Mutating a minibinder against a fungal ribosomal protein/NADH dehydrogenase domain-containing protein

Target sequence: MASALRKALPAAVREIRILACQTSEQSAGARNFIQKAYLDVKKANPDLPIMFREAQGTPARAFVRLERGVERQVSLSGAADSAEVEKRIASILPS

Starting binder sequence: DRAIEALRNAYQILKFMLGEKERKELDKIMRRLEEKGYFRARTKSSHRIIFEALEKVAKANGYNIKKFFWGYDAILQ

A model of the two together, with the target as the first chain:
């Protein structure tokens, strides 16, 4: 199983925010990530704030705040599981 | 207030772990606490009241709410 975020992430990563819907199919991967991966990602990155916001009907989305006020985002809509969510979030992290 | 931010995040995480019925019950409890001003009070006693409410619901559903707090979030522990 892919584990792209279950390791120490670049120091430039300051915060991750995830929006998801409790019921929609498009948020299924985001829900899977919260349920199955979040604790391992938190364990590997104990000082990194990983914030969640639930809103009915919201398109699933991740925001990554980097140093110097830089922010990137990626759609999580339609991701089938945590592996895909982790891959999409990893795609917007600095090298 | 980092404590309130951490408590709100733990609430959000717990919502995603629970089934629909339990989530709605949790929302009712949290709405009542917000109406009473506990999220605005910024005192140790208000933080403890929110935490204990979350802990009670989490425990009843097989979760240890303290596992939602480590690193940054561990300020409450």
């Amino acid at each position: 199983m892919a584990s792209a975020l279950r390791k120490a992430l670049p120091a430039a990563v300051r915060e991750i925010r995830i929006l998801a819907c409790q019921t929609s199919e498009q948020s299924a991967g985001a829900r899977n990530f919260i349920q199955k991966a979040y604790l391992d990602v938190k364990k590997a990155n104990p000082d990194l704030p990983i914030m969640f916001r639930e809103a009915q009907g919201t398109p699933a989305r991740a925001f990554v705040r980097l140093e110097r006020g830089v922010e990137r985002q990626v759609s999580l809509s339609g991701a089938a599981d945590s592996a895909e969510v982790e891959k999409r979030i990893a795609s917007i992290l600095p090298s | 207030d980092r404590a309130i931010e951490a408590l709100r995040n733990a609430y959000q995480i717990l919502k995603f772990m629970l089934g629909e019925k339990e989530r709605k019950e949790l929302d009712k409890i949290m709405r009542r606490l917000e109406e009473k001003g506990y999220f605005r009070a910024r005192t140790k006693s208000s933080h403890r009241i929110i935490f204990e409410a979350l802990e009670k619901v989490a425990k009843a559903n097989g979760y240890n709410i303290k596992k939602f707090f480590w690193g940054y979030d561990a300020i409450l522990q």

The target was a fungal ribosomal protein/NADH dehydrogenase domain-containing protein, or possibly one domain of it. Its site combined a helical face (Arg31, Ile34, Gln35, Tyr38, Leu39, Lys42), a strand from Ile50 to Glu54, and loops bearing Gln22, Pro46 and Asp47. The 77-residue binder met it mainly through its first helix, with further contacts from its second helix and a loop near its C-terminus. None of these binders was made or assayed, and all structures and binding effects were computed. Each candidate was built on, and compared with, the best design so far, called the baseline.

1. G71D put an acidic side chain on binder loop residue Gly71, which had a backbone-to-backbone hydrogen bond with target Pro46. With this mutation, the binder was predicted to bind better, and G71D entered the baseline. Asp71 made no lasting contact with the target, so its contacts did not explain the gain. Replacing a flexible glycine may have changed the loop's preferred shape.

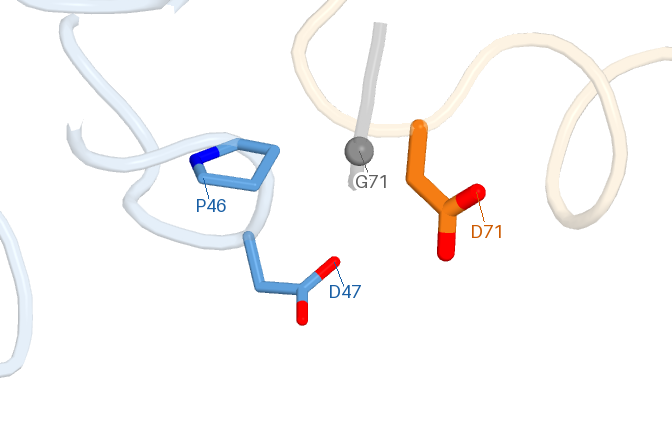
G71D is shown with the old residue in gray, the new one in orange, and target Pro46 and Asp47 in blue. Each close-up shows one of several predicted models, with close polar atoms joined by dashes; the description keeps to bonds found in a majority of the models.

2. Q12T shortened Gln12, in the binder's first helix, which lay against target Phe52 and hydrogen-bonded to the backbone of Glu54. Modelled in complex with the target, the variant seemed a stronger binder, and the mutation was kept. Thr12 gave up the hydrogen bond but touched both Phe52 and Arg53, suggesting that a compact side chain fitted well against this strand.

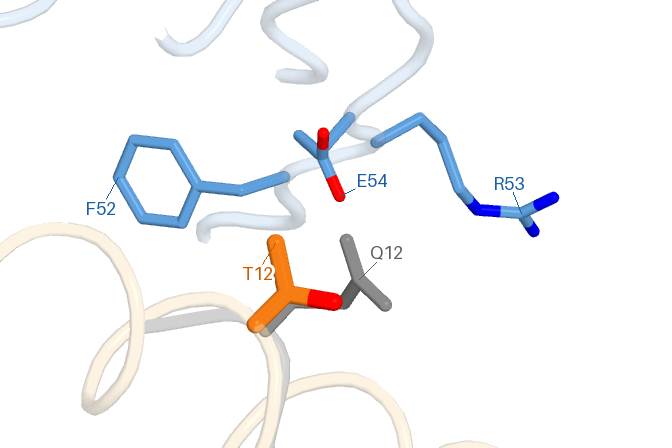
Q12T is shown beside target Phe52, Arg53 and Glu54.

3. G19S added a small polar side chain at binder Gly19, a loop residue with no stable target contact. Predicted affinity was about the same, and the baseline stood. Ser19 did not engage the target either, which probably explained the indifference.

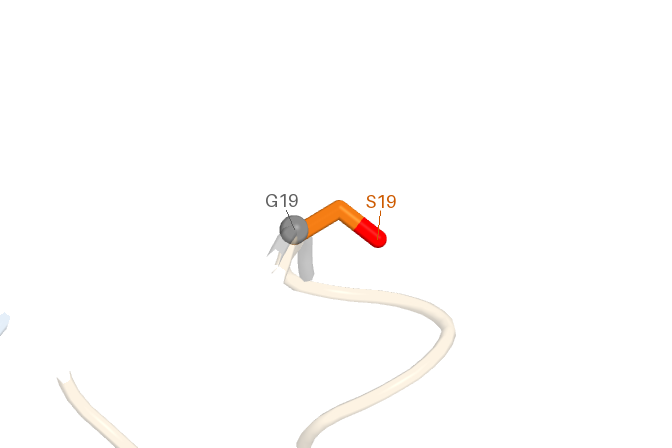
G19S is shown with no target residue near enough to draw.

4. K67Q removed the charge of binder loop residue Lys67, which only grazed target Tyr38, Leu39 and Lys42. If tested, this candidate would be expected to come out level with the baseline, and it was not kept. Gln67 rested on Leu39 and made a backbone hydrogen bond to Tyr38, but these added contacts brought no evident benefit.

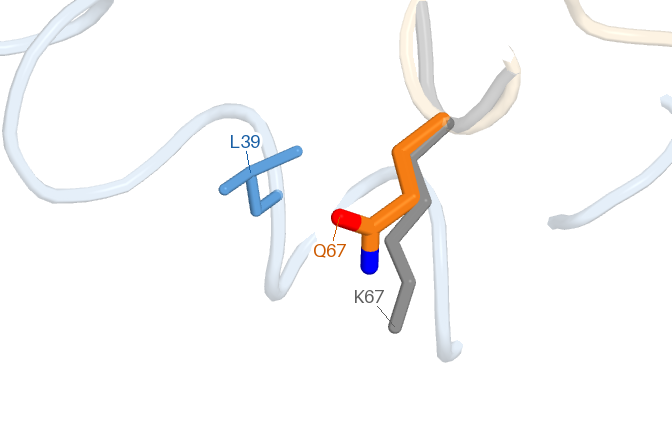
K67Q is shown next to target Leu39.

5. M17N replaced Met17, in the binder's first helix, which packed against target Ile34 and Gln35. With this change, the binder was predicted to bind far worse, so methionine stayed. Asn17 reached only Gln35, and binder Trp70 lost a contact with target Leu48. A short polar amide was probably a poor substitute for a long nonpolar chain beside Ile34.

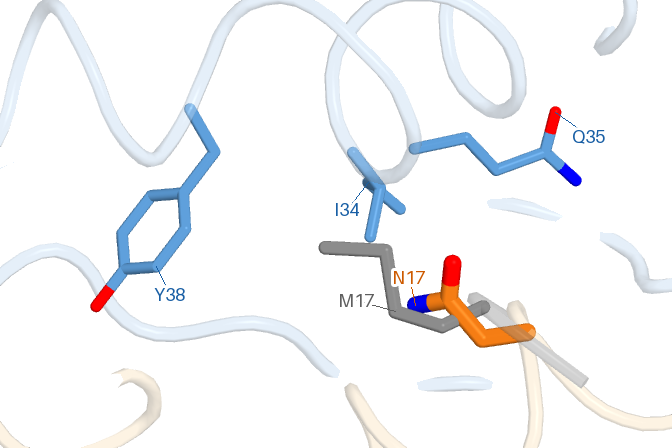
M17N is shown with target Ile34, Gln35 and Tyr38.

6. F69Y added a hydroxyl to binder loop residue Phe69, whose backbone hydrogen-bonded to target Lys42. The modelled variant seemed no different as a binder and was set aside. Tyr69 had no persistent target contact, while neighboring Trp70 exchanged target Leu48 and Met51 for Lys42. The loop may have had several similarly favorable arrangements.

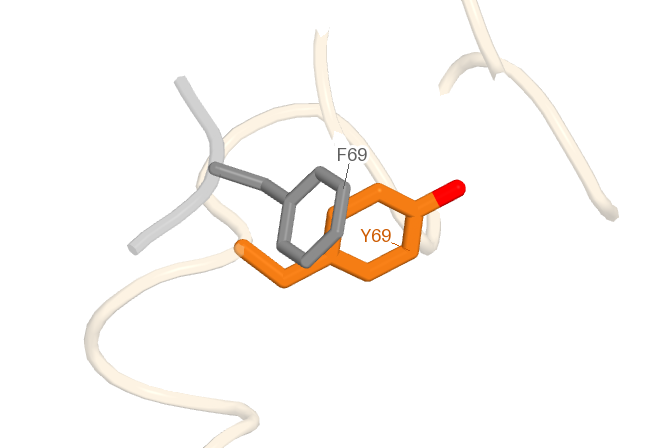
F69Y is shown without target residues, none being close enough to draw.

7. N9G removed the side chain of Asn9, in the binder's first helix, which hydrogen-bonded to the backbone of target Ile50 and Phe52 and leaned on Met51. The result was a predicted loss of affinity, and Asn9 was retained. Gly9 held none of these contacts, and binder Glu5, Phe69 and Trp70 also lost interactions. An amide can both donate and accept hydrogen bonds, which likely suited asparagine to the strand's exposed backbone.

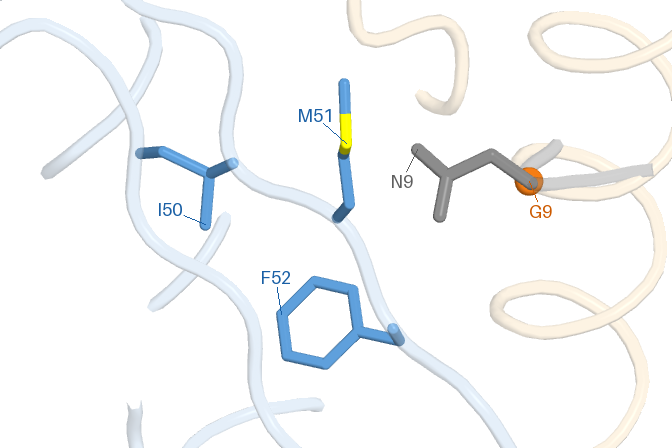
N9G is shown against target Ile50, Met51 and Phe52.

8. N9W+W70H replaced the binder's strand-binding Asn9 together with loop residue Trp70, which in the baseline lay on target Leu48, Pro49 and Met51. The pair was expected to fall far behind the baseline if tested, and was dropped. No reliable bound arrangement emerged, so new contacts could not be assigned. Tryptophan may have been too bulky at position 9, but neither mutation was examined alone.

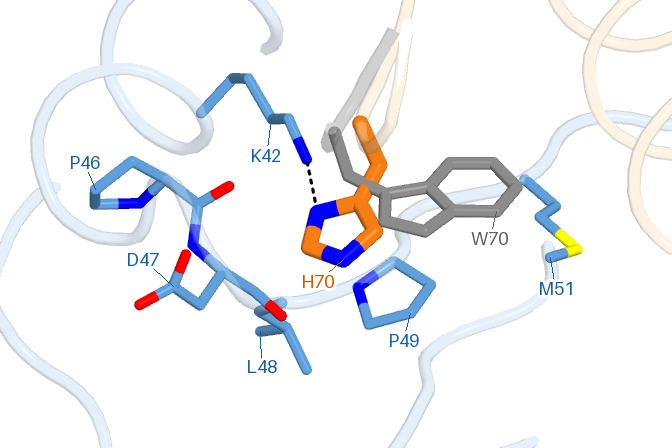
W70H is shown with target Lys42, Pro46, Asp47, Leu48, Pro49 and Met51.

9. T12I+F68W enlarged binder Thr12, which touched target Phe52 and Arg53, and binder loop residue Phe68, which touched Leu39. With both mutations, the binder was predicted to bind worse, and neither was kept. Ile12 contacted only Phe52, while Trp68 spanned Tyr38 and Leu39. Binder Arg23 and Phe69 lost hydrogen bonds, and Trp70 left target Leu48. Either larger side chain could have shifted the binder's seating.

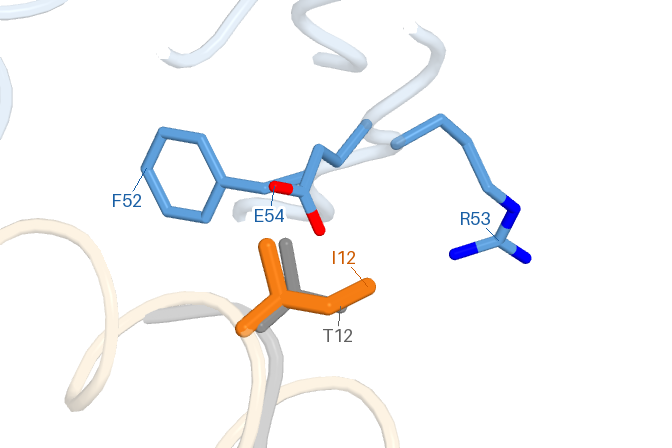
T12I is shown alongside target Phe52, Arg53 and Glu54.

10. N9V+F16Y changed two residues of the binder's first helix: Asn9, on the target strand, and Phe16, which nestled among target Ala20, Gln22, Arg31, Ile34 and Glu54 with a backbone hydrogen bond to Gln35. In the modelled complex, the variant seemed a much weaker binder, and it was discarded. Val9 touched Met51 but made no hydrogen bonds to the strand. Tyr16 gained Phe52 and a hydrogen bond to Glu54 while leaving Ala20 and Gln22. Losing the amide plausibly hurt, as with N9G, though tyrosine's share was unknown.

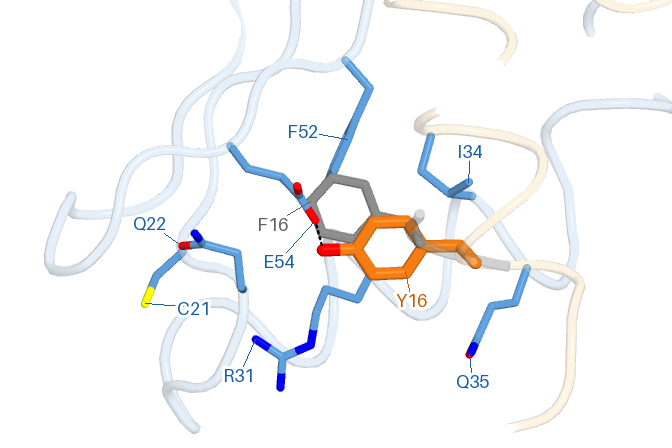
F16Y is shown among target residues including Gln22, Arg31, Ile34, Phe52 and Glu54.

11. R23K+F68L altered Arg23, in the binder's second helix, which touched and hydrogen-bonded to target Gln22, and Phe68, which rested on target Leu39. Predicted affinity fell, leaving the baseline unchanged. Lys23 preserved only the hydrogen bond, and Leu68 made a backbone hydrogen bond to Tyr38 but no longer packed against Leu39. The smaller side chain may have covered the target helix less well, although this pair alone could not establish that.

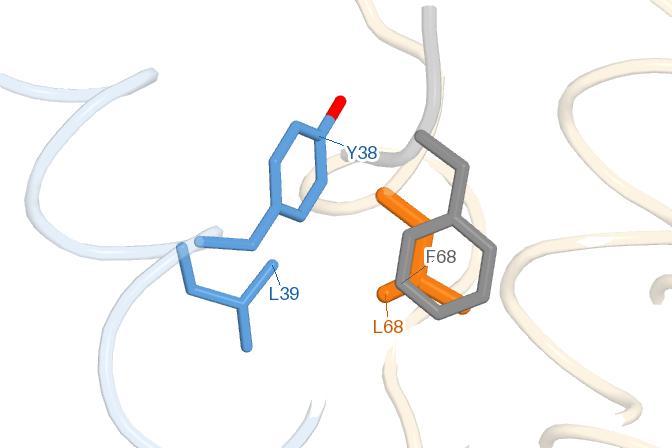
F68L is shown beside target Tyr38 and Leu39.

12. R23K alone replaced the binder arginine that contacted target Gln22. In a test, it would be expected to finish level with the baseline, so Arg23 remained. Lys23 both packed against Gln22 and hydrogen-bonded to it, suggesting that either long basic side chain could serve. This pointed to F68L, alone or through the combination, as the liability in the previous candidate.

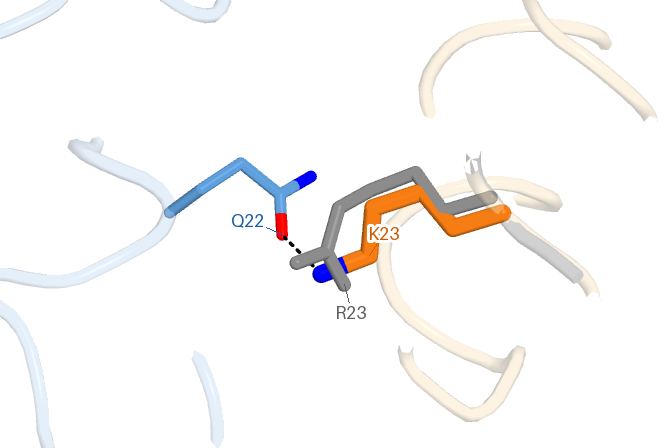
R23K is shown with target Gln22.

13. N9D+F68Y turned binder Asn9, bonded to the backbone of target Ile50 and Phe52, into an acid, and added a hydroxyl to Phe68, beside target Leu39. With these mutations, binding was predicted to be far worse, and both were rejected. Tyr68 lay on Tyr38 and Leu39, but Asp9 merely brushed the strand. Aspartate resembles asparagine in shape yet lacks its side-chain hydrogen-bond donor, making N9D the likelier cause, though it was not isolated.

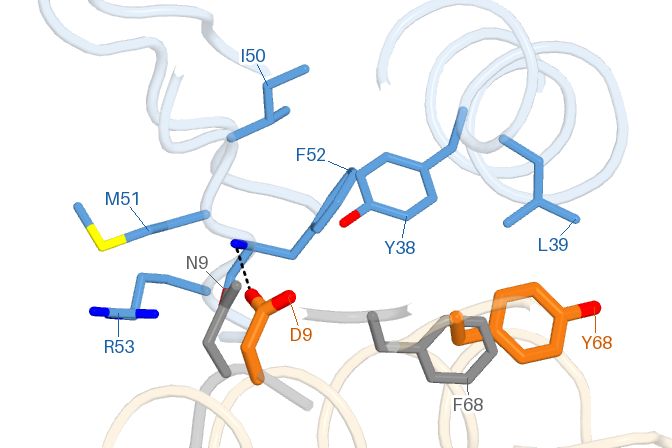
N9D+F68Y is shown with target Tyr38, Leu39 and Ile50 through Arg53.

14. F16W enlarged the ring of binder Phe16, which sat among target Ala20, Gln22, Arg31, Ile34 and Glu54. Modelled with the target, this variant appeared to bind more weakly and was not adopted. Trp16 traded Ala20 for Cys21 and hydrogen-bonded to Glu54, but binder Arg23 lost its hydrogen bond to Gln22, and packing changed at binder Thr12 and Met17. The larger ring probably disturbed its surroundings more than the new bond could repay.

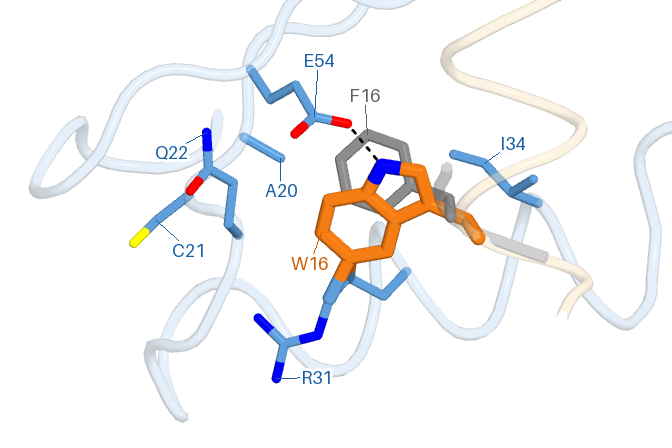
F16W is shown amid target Ala20, Cys21, Gln22, Arg31, Ile34 and Glu54.

15. K15R+W70R placed arginines at Lys15, in the binder's first helix, which formed a salt bridge with target Glu54, and at Trp70, which lay on target Leu48, Pro49 and Met51. The pair gave a predicted affinity gain and joined G71D and Q12T in the baseline. Arg15 maintained the salt bridge, while Arg70 settled against Pro46 and Asp47 and paired its charge with Asp47. Binder Phe68 also engaged Tyr38, although Met17 left Ile34 and Gln35. The new salt bridge was a plausible contributor, but the gain could be credited only to the pair.

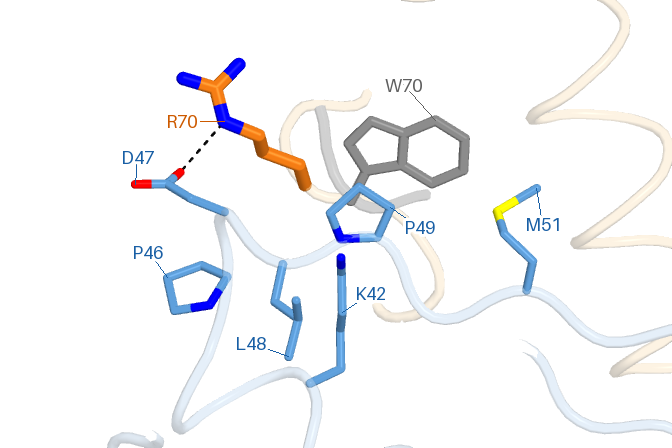
W70R is shown near target Lys42, Pro46 through Pro49, and Met51.

16. I13L+F69M changed Ile13, in the binder's first helix, which packed against target Tyr38 and Phe52, and Phe69, which by then only skimmed target Lys42. If tested, the candidate would be expected to trail the new baseline, and it was not carried forward. Leu13 kept the same partners, and Met69 found no stable ones. Binder Phe68 lost its hold on Tyr38, and Arg70 left Pro46, while Arg15 and Met17 gained contacts. Either mutation might have unsettled the binder loop.

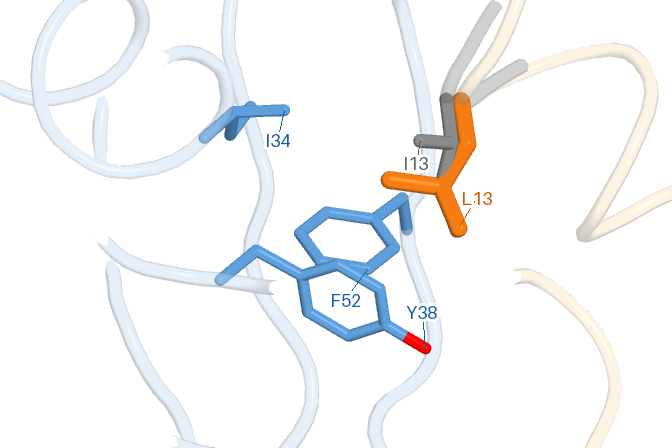
I13L is shown with target Ile34, Tyr38 and Phe52.

17. E22P put proline at Glu22, in the binder's second helix, which had no sustained target contact. With this mutation, the binder was predicted to bind about equally well, and the baseline stayed. Pro22 likewise made no lasting contact, though binder Phe68 lost its packing against Tyr38. Proline is often tolerated near the start of a helix, which may have applied here.

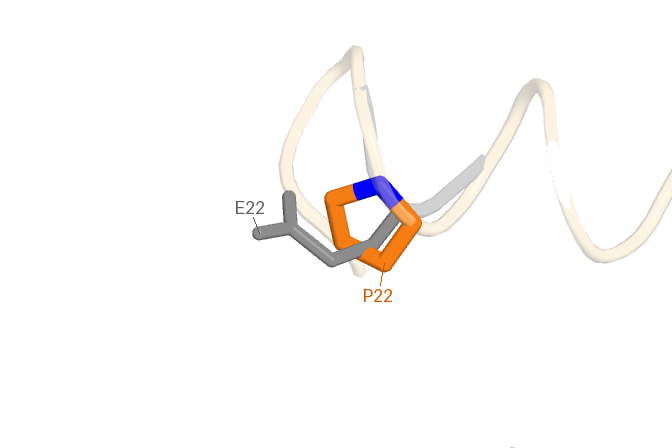
E22P is shown with no target residue within drawing range.

18. F68I removed the ring of binder Phe68, which covered target Tyr38 and Leu39 and made a backbone hydrogen bond to Tyr38. Predicted affinity dropped, and phenylalanine was retained. Ile68 kept the hydrogen bond but lost the packing on both residues. As with Leu68 earlier, a branched aliphatic side chain seemed unable to cover the surface that a ring reached.

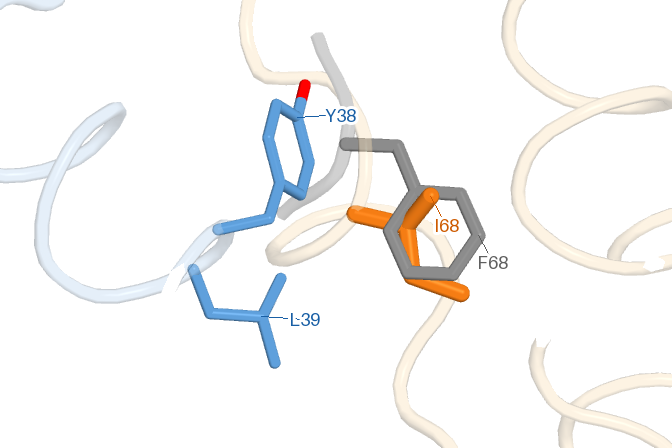
F68I is shown next to target Tyr38 and Leu39.

The best design overall was candidate 15, which carried Q12T+K15R+W70R+G71D. It was predicted to bind far better than the starting binder, and its interface was modelled with confidence.

Final binder sequence: DRAIEALRNAYTILRFMLGEKERKELDKIMRRLEEKGYFRARTKSSHRIIFEALEKVAKANGYNIKKFFRDYDAILQ

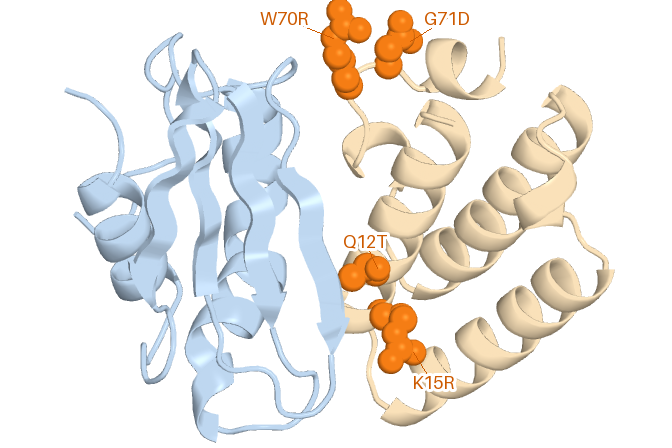
The whole final complex is shown with the target in pale blue, the binder in pale orange, and the side chains changed from the start as orange spheres.

The predictions favored a binder whose first helix carried the interface, with asparagine at position 9 to hydrogen-bond to the backbone of target Ile50 and Phe52, and phenylalanine at 16 among Ala20, Gln22, Arg31, Ile34 and Glu54. Threonine was preferred to glutamine at 12, against Phe52, while nonpolar Ile13 bridged target Tyr38 and Phe52. Methionine was much preferred to asparagine at 17, although its contacts did not persist in the final model.

Around that core, the predictions favored an aromatic ring at binder position 68 over target Tyr38 and Leu39, and arginine or lysine at 23 beside Gln22. Arginines at 15 and 70, facing target Glu54 and Asp47, were favored as a pair. Aspartate was preferred to glycine at 71 without any direct contact to explain it.

The computed results argued against replacing binder Asn9, since every candidate that did so fell behind, and against tryptophan at 16, a short polar residue at 17 or a branched aliphatic one at 68. Mutations at 19, 22 and 67 made little difference. An added hydrogen bond did not by itself mean better predicted binding, especially when contacts elsewhere were lost.